The target, a bacterial DUF4426 domain-containing protein: MNTSRILCFLFLCMYSKVTPAAQYLDHGEHRIHYTTFSSMIIPPDVAKAHNIVRSEQRVILNLSVLKLDQSIPVLISGHVTNLLNQRFKLTFNEVVESDALYYLAHHQALEHDTLRYDILVKLTTDEAVPIKFLRRYD

The starting design, a 65-residue minibinder: QPSEGFWKFLMLYHQVKDEGEEDNPELLKEALDAVKYLIENSDNPEFVKYLEKFKRELEEMLAAQ

Co-folded model of the target and the binder:
Amino acid sequence: MNTSRILCFLFLCMYSKVTPAAQYLDHGEHRIHYTTFSSMIIPPDVAKAHNIVRSEQRVILNLSVLKLDQSIPVLISGHVTNLLNQRFKLTFNEVVESDALYYLAHHQALEHDTLRYDILVKLTTDEAVPIKFLRRYD
Amino acid sequence: QPSEGFWKFLMLYHQVKDEGEEDNPELLKEALDAVKYLIENSDNPEFVKYLEKFKRELEEMLAAQ
């Protein structure tokens, strides 16, 4: 009984460190990685190079789309909605590093907000993948 | 450019943290290599100090394997 309780506790602690929302979505041969983080973790010279204002209220959304483990260019659109039901359009900028492509958007979030992301990744003219998730901003 | 590879590192780091891959030693090593590259190629002490925090966290996760 004690060994089972200890194992369950350790397992729950490990899972509590992981964001509950899915951070990738598989669609056929494609994998879409997506994450959010505070603009404050970006070094100032990197933020300047990408016209990102660093502030405690600014969140970065980063997406990467792989087809058979290789970065591909895509069209991305979407919006984020806060707890006050204010909707903000996400403008995605492509960043190229060697052979990899990253798509960055940024937006404001107030303390203790919950952000609802609605993103559409257009893989081809006839194939689009919706991505919807929540992030708590504390 | 001093920030070359920063977005690669951040995506790998968040794959570890946000995609539940903390028990994936190959991904941990890849993320660690990416942050080491940034540290080795930067002459900005504030950026290096910032990156050393992530490097230490990744080393601890790998050692816990």

The site combined a strand surface on the target (His33, Thr35, Phe37, Asn62, Glu97, Tyr102, Leu104) with a largely nonpolar helix-and-loop stretch from Ile41 to Ile52. The binder laid its first helix across this surface, while its third helix approached the target's Ile41 and Pro43. All structures and binding effects described here were computed, not measured.

Each variant was built on the template, the best design up to that point, and compared with it. Changes always refer to binder positions.

## Variant 1: L10F+D18L

L10F+D18L appeared in the model to leave binding unaffected. In the first helix, Leu10 had rested on the target's Phe37 and Ile41, and the larger Phe10 also reached Ile42. The loop residue Asp18 had lain against the target's Gln23, whereas Leu18 only grazed Ala21, Ala22 and Thr35. The binder's Trp7 lost the target's Ile52, so gains and losses may have cancelled.

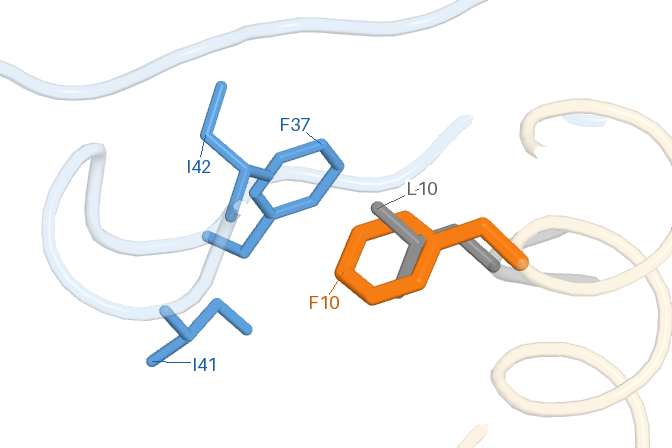
L10F is shown with the target's Phe37, Ile41 and Ile42, with the old side chain gray, the new one orange and target residues blue. Each close-up shows one of several predicted models, with close polar atoms joined by dashes; the text goes by what most predictions agree on, which may be fewer bonds.

## Variant 2: E19D+Y50N

The predicted binding call for E19D+Y50N was a loss. Glu19, in the loop after the first helix, had touched the target's Tyr24 and hydrogen-bonded to Gln23 and His33. Tyr50, in the third helix, had leaned on the target's Ile41 and bonded to its backbone. Shorter side chains might have fallen short of these partners, but the variant could not be placed reliably, leaving the cause open.

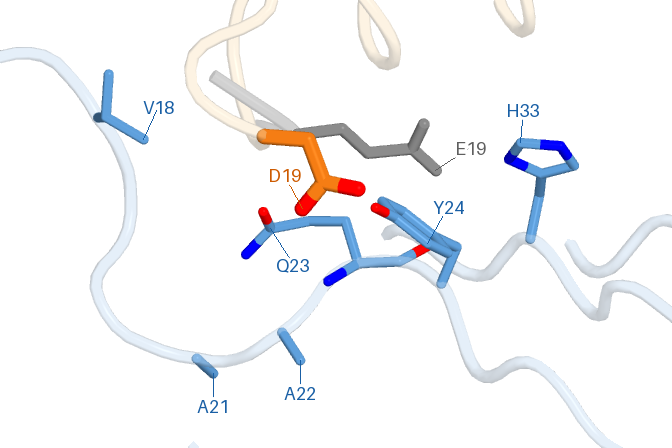
E19D is overlaid on the template's pose, near the target's Gln23, Tyr24 and His33.

## Variant 3: M11Q+E22G

M11Q+E22G was expected to leave binding as it was. Met11, in the first helix, had nestled among the target's His33, Asn62, Leu63 and Tyr102. The more polar Gln11 merely brushed Tyr102, and loop position 22 had no lasting contact as either Glu or Gly. The binder adopted a different pose, so the tie said little about Met11 itself.

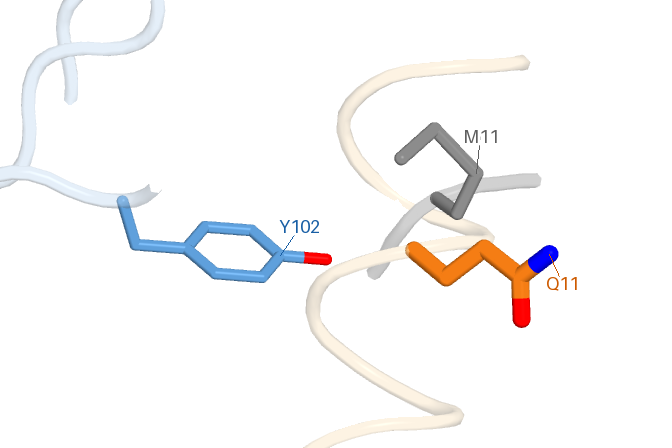
M11Q is shown beside the target's Tyr102, with the old binder overlaid on the new pose.

## Variant 4: S3K+Y50I

The prediction for S3K+Y50I was unchanged binding. Ser3, in the N-terminal loop, had touched the target's Val46, and the longer Lys3 added Asp45, though without a salt bridge. Ile50, lacking a hydroxyl, gave up the hydrogen bond and packing at the target's Ile41 and settled on Pro43. That bond therefore seemed dispensable here.

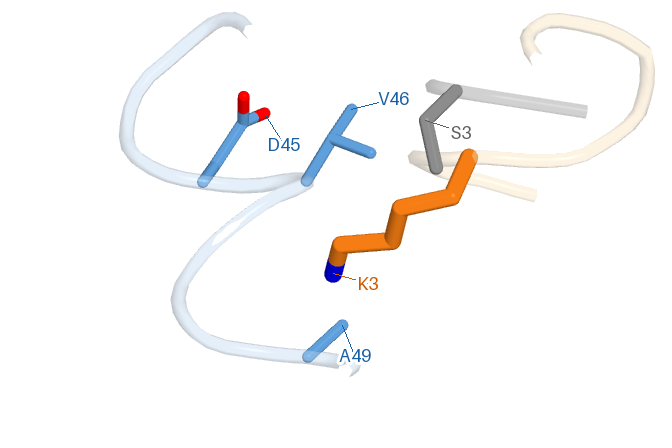
S3K is shown with the target's Asp45, Val46 and Ala49.

## Variant 5: D18E+E22D

Predicted affinity after D18E+E22D was about the same. Both changes kept the negative charge. The longer Glu18 retained the target's Gln23 and added Ala21, while position 22 stayed out of the interface. The binder's Gln15 gained a hydrogen bond to the target's His33, and its Glu19 stopped packing on Gln23, a rearrangement with no evident net benefit.

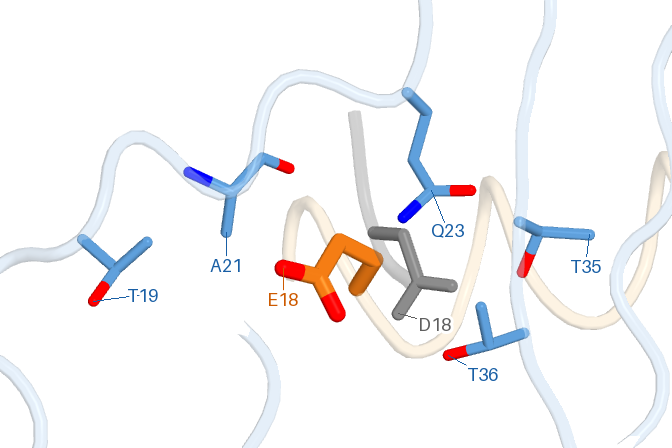
D18E is shown near the target's Ala21, Gln23 and Thr35.

## Variant 6: M11T+E19T

Relative to the template, M11T+E19T was predicted to be neutral for binding. Thr11 replaced methionine's broad packing with a hydrogen bond to the target's Asn62. Thr19 lost the bonds to Gln23 and His33 and only skimmed Ala22, which the binder's Asp18 now touched too. The Glu19 contacts thus looked nonessential, unless the new contacts had compensated.

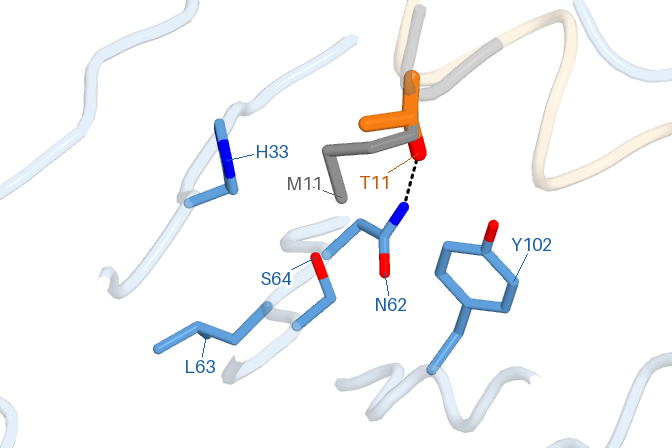
M11T is shown with the target's His33, Asn62, Leu63 and Tyr102.

## Variant 7: E4N+Y50D

As modeled, E4N+Y50D seemed to have no effect on binding. Loop residue Glu4 had grazed the target's Glu97 and Ser98, and Asn4 grazed just Glu97. Asp50 gave up Ile41 for faint contact with the target's Pro43 and Pro44, while the binder's Pro2 picked up Asp45. Since both Ile and Asp had been tolerated at position 50, losing the tyrosine alone was unlikely to explain variant 2.

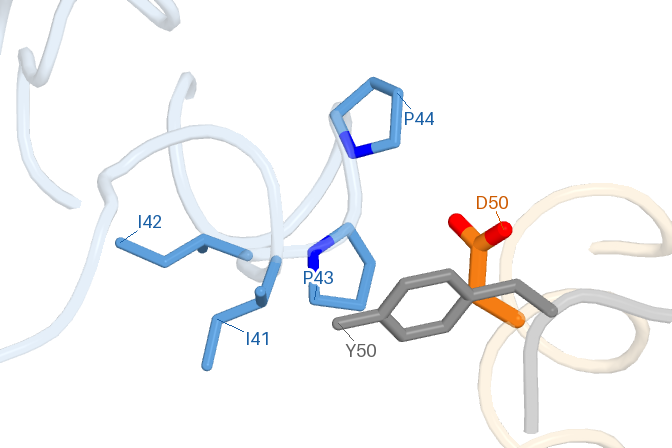
Y50D is shown beside the target's Ile41, Ile42, Pro43 and Pro44.

## Variant 8: F6A+E19Q

For F6A+E19Q, the computed verdict was a loss of binding. Phe6, early in the first helix, had covered the target's Ile42, Pro43 and Val46, a nonpolar patch that alanine's methyl group could hardly fill. Gln19 removed the charge from a partner of the target's His33. No dependable pose emerged. The missing ring was a plausible cause, but Glu19 had also changed in variant 2 and could not be cleared.

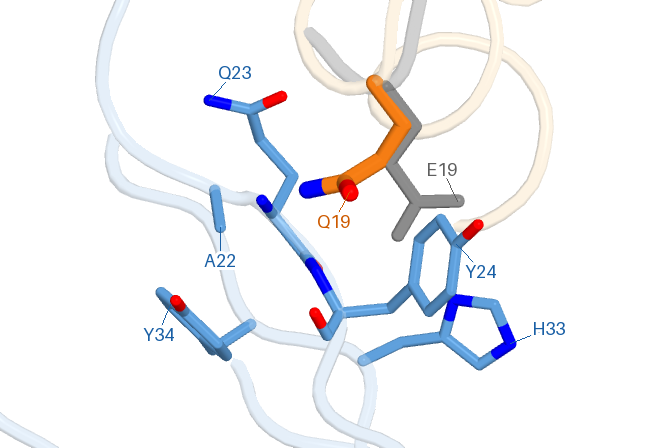
E19Q is overlaid on the template's pose, near the target's Gln23, Tyr24 and His33.

## Variant 9: W7K+E19L

W7K+E19L was expected to weaken binding greatly. Trp7, in the first helix, had sat among the target's Phe37, Ile42, Val46, His50, Ile52, Glu97, Tyr102 and Leu104, hydrogen-bonding to His50. Lysine offered a flexible, charged chain for a largely nonpolar pocket, and the Leu19 side chain could not hydrogen-bond to the target's His33. Without a reliable pose, these explanations remained inferences.

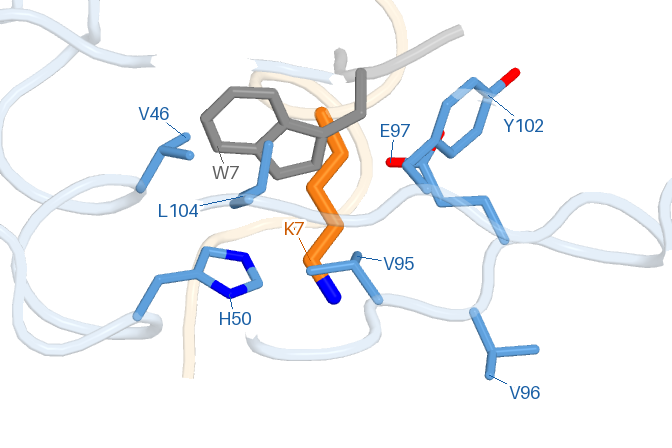
W7K is overlaid on the template's pose, among the target's Val46, His50, Glu97, Tyr102 and Leu104.

## Variant 10: S3Q+E4D

The model suggested that S3Q+E4D left binding unchanged. Gln3 touched the target's Val46 just as serine had. Asp4 turned a glancing contact into a hydrogen bond with the target's Ser98, while the binder's Leu10 lost Ile41. A bond at the rim, where water competes for polar groups, may have been worth little.

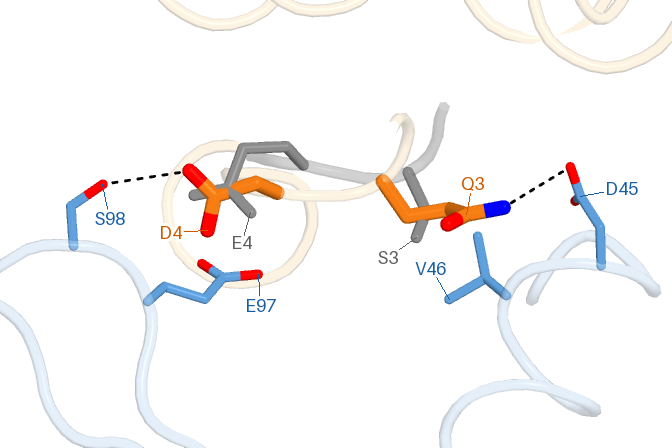
S3Q and E4D are shown with the target's Asp45, Val46, Glu97 and Ser98.

## Variant 11: S3R+W7K

After S3R+W7K, predicted affinity was reduced. Arg3 replaced the serine beside the target's Val46, Lys7 again removed the ring from the pocket by His50, and the binder's placement was uncertain. Position 3 had accepted Lys and Gln, whereas both variants carrying Lys7 had fared worse. The lost tryptophan was therefore the likelier cause.

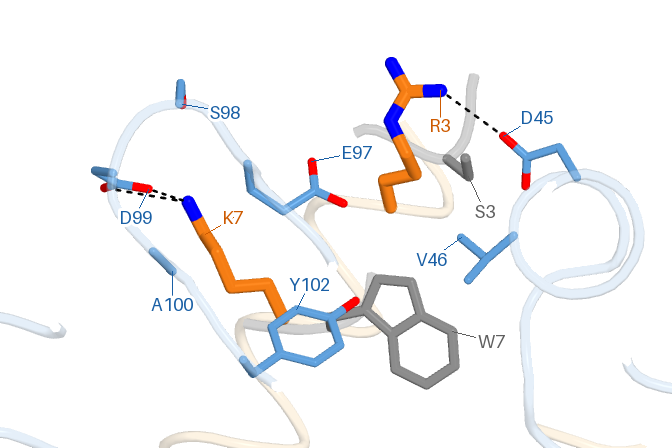
S3R and W7K are shown near the target's Asp45, Val46, Glu97 and Tyr102.

## Variant 12: H14V+D18N

H14V+D18N was predicted to be highly beneficial for binding. His14, in the first helix, had lain on the target's Thr35 and Phe37. The compact, nonpolar Val14 kept both and added Pro20 and Ala21. Asn18 left Gln23 for Ala21 and Ala22, hydrogen-bonding to the Ala22 backbone, an interaction well suited to an amide.

The pose shifted as well. The target's Phe37 exchanged the binder's Trp7 for Met11, and its Tyr102 gained a backbone hydrogen bond with Lys8. The binder's Tyr50 lost its bond to Ile41 but reached Pro44. Valine may have let the helix seat more closely, although neither change was tested alone. This variant became the template.

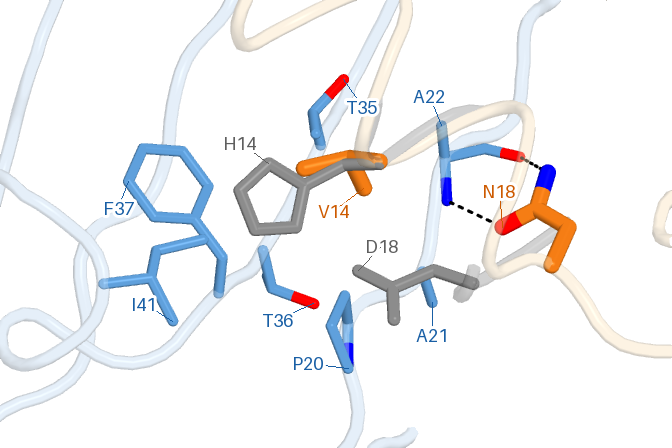
H14V and D18N are shown with the target's Pro20, Ala21, Ala22, Thr35 and Phe37, with the old binder overlaid on the new pose.

## Variant 13: F6W+M11S

F6W+M11S appeared to impair binding in the model. Trp6 kept the target's Pro43 and Val46 but, despite its size, lost Ile42. Met11 had been covering the target's Thr35, Phe37, Asn62 and Tyr102, while little Ser11 scarcely reached the last two. The Lys8 bond to Tyr102 also disappeared, though some contacts formed elsewhere. Poorer packing at either position could have been responsible, with the caveat that the earlier template had tolerated polar residues at 11.

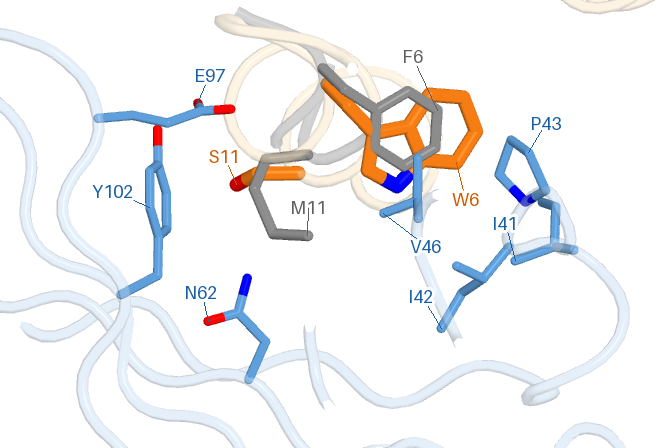
F6W and M11S are shown with the target's Ile42, Pro43, Val46, Asn62 and Tyr102.

## Variant 14: E4D+L51M

The predicted call for E4D+L51M was a gain in binding. In this template, Glu4 had touched the target's Glu97 and bonded to both the side chain and backbone of Ser98. Asp4 kept the side-chain bond but lay near the like charge of Glu97. In the third helix, Leu51 had made no lasting contact, and Met51 just brushed the target's Pro43. The binder's Phe54 gained Ile41, while Trp7 lost Ile52.

These contacts did not clearly explain the gain, and E4D had been part of a tie in variant 10. Both changes were carried into the new template.

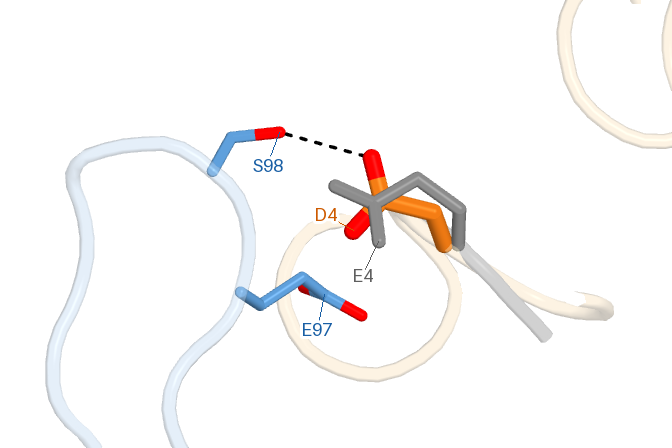
E4D is shown with the target's Glu97 and Ser98.

## Variant 15: D4P+N18D

D4P+N18D was expected to leave binding much as before. Pro4 lost the hydrogen bond to the target's Ser98 but also removed the charge beside Glu97. Asp18, with no side-chain amide to donate a bond, let go of the target's Ala22, and the binder's Val14 slipped off Pro20 and Ala21. The tie hinted that Val14 had mattered more than Asn18 in variant 12, although relief of repulsion could have masked a loss.

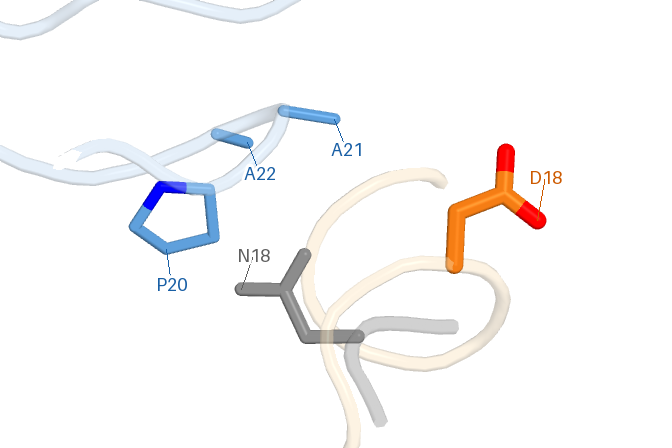
N18D is shown with the target's Pro20, Ala21 and Ala22.

## Variant 16: K8H+N44R

The computed result for K8H+N44R was unchanged binding. In the first helix, His8 kept the backbone hydrogen bond with the target's Glu97 but lost the one with Tyr102. Loop residue Asn44 had hydrogen-bonded to the target's Asp45, and Arg44 formed a salt bridge instead. That pairing may have been offset as the binder's Val14 and Lys17 left the target's Pro20.

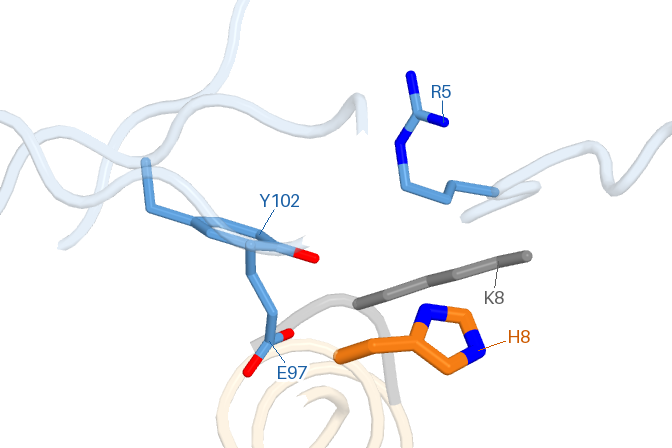
K8H is shown near the target's Glu97 and Tyr102.

## Variant 17: V14I+F47K

Predicted affinity after V14I+F47K was reduced. Ile14, only a carbon larger than valine, kept the target's Thr35 and Phe37 but lost Pro20, Ala21 and Ala22. In the third helix, Phe47 had covered the target's Pro43 and Val46, whereas Lys47 only skimmed Pro43 and Asp45. The binder's Tyr50 gained a bond to the target's Arg54, but its Glu46 came near the like-charged Asp45. Crowding at 14 and lost nonpolar cover at 47 were both plausible causes.

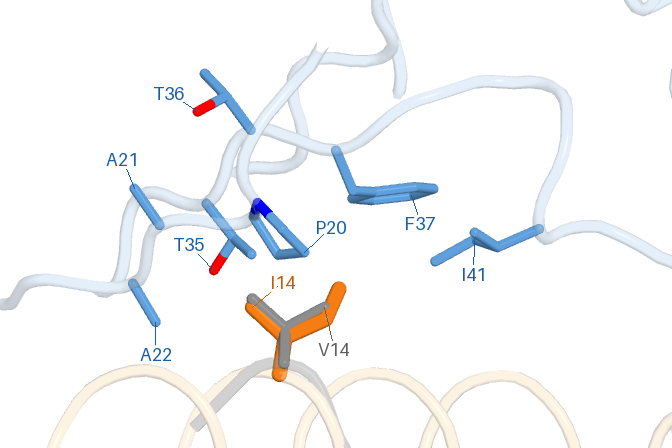
V14I is shown with the target's Pro20, Ala21, Ala22, Thr35 and Phe37.

## Variant 18: V14L+N44D

V14L+N44D was predicted to be strongly detrimental to binding. Of valine's partners on the target, Leu14 retained only Phe37. Asp44 replaced a hydrogen bond to the target's Asp45 with an encounter between negative charges. The binder's Met11 also lost Phe37, and its Tyr13 lost Ile41. As with isoleucine, a larger residue at 14 seemed to unseat the helix, and repulsion probably added to the cost.

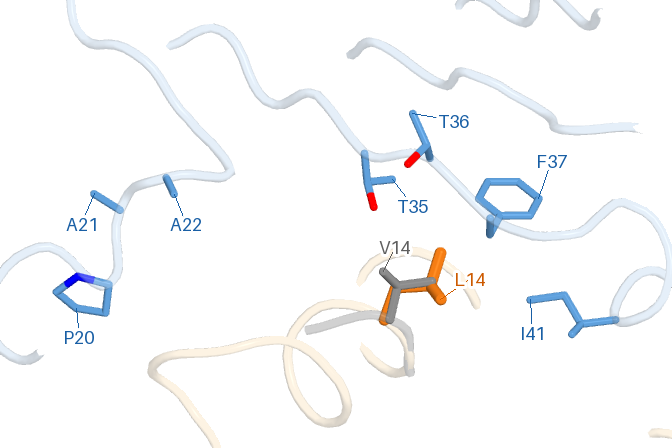
V14L is shown with the target's Pro20, Ala21, Ala22, Thr35 and Phe37.

## Variant 19: D4E+Y13E

In the model, D4E+Y13E appeared to impair binding severely. Glu4 regained the bond to the backbone of the target's Ser98. Tyr13, in the first helix, had rested on the target's Ile41, but Glu13 made no lasting contact, and the binder's Phe54 lost Ile41 too. Glu4 had been present in the successful variant 12, so replacing a ring with a charge beside nonpolar Ile41 was the likelier cause, though reversing E4D may have contributed.

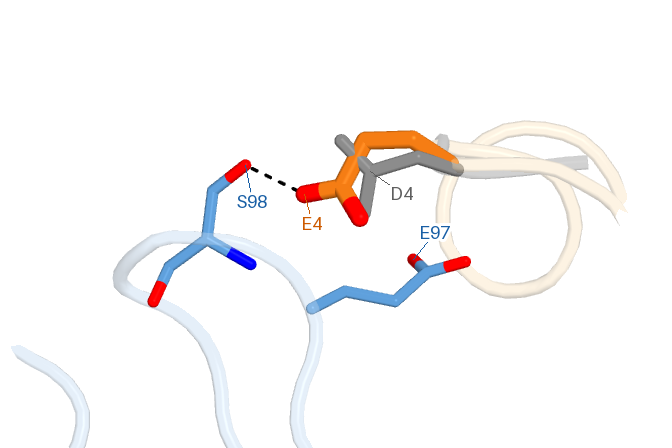
D4E is shown with the target's Glu97 and Ser98.

## The overall best design

Variant 14 was the best design. It carried E4D+H14V+D18N+L51M, had a confidently modeled interface, and was predicted to bind far better than the start.

Its sequence: QPSDGFWKFLMLYVQVKNEGEEDNPELLKEALDAVKYLIENSDNPEFVKYMEKFKRELEEMLAAQ

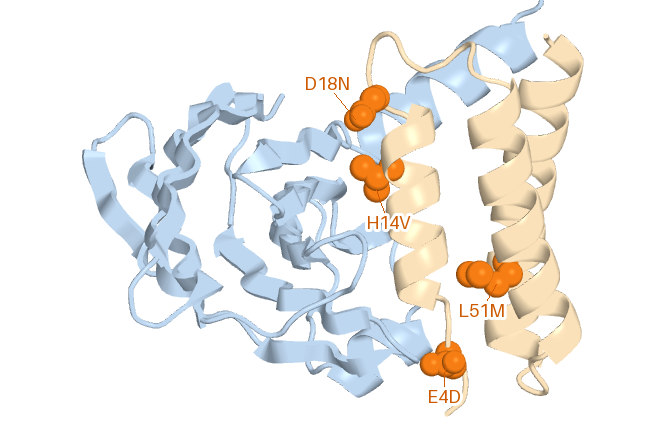
The final complex is shown with the target pale blue, the binder pale orange and the side chains that differ from the start as orange spheres.

## What the predictions favored

The binder's first helix carried most of the interface, with backbone hydrogen bonds tying positions 5 to 8 to the target's Glu97. The predictions favored Trp7 in the pocket by the target's His50, Tyr102 and Leu104, and Phe6 over Ile42, Pro43 and Val46. At position 14 they favored the small, branched valine, fitted between the target's Pro20 to Ala22 segment, Thr35 and Phe37.

Nonpolar support came from the binder's Leu10, Tyr13 and Phe54 around the target's Ile41, Met11 by Phe37, and Phe47 over Pro43. Asn or Arg at binder position 44 suited the target's Asp45. Positions 3, 4, 18, 22 and 50 were more permissive.

The choices to avoid were charges in place of the rings at 7, 13 and 47, Ala or Trp at 6, residues larger than valine at 14, and an acid at 44. Because changes always came in pairs, each of these preferences remained an inference. Overall, the predictions rewarded well-fitted nonpolar packing more than extra polar contacts at the rim.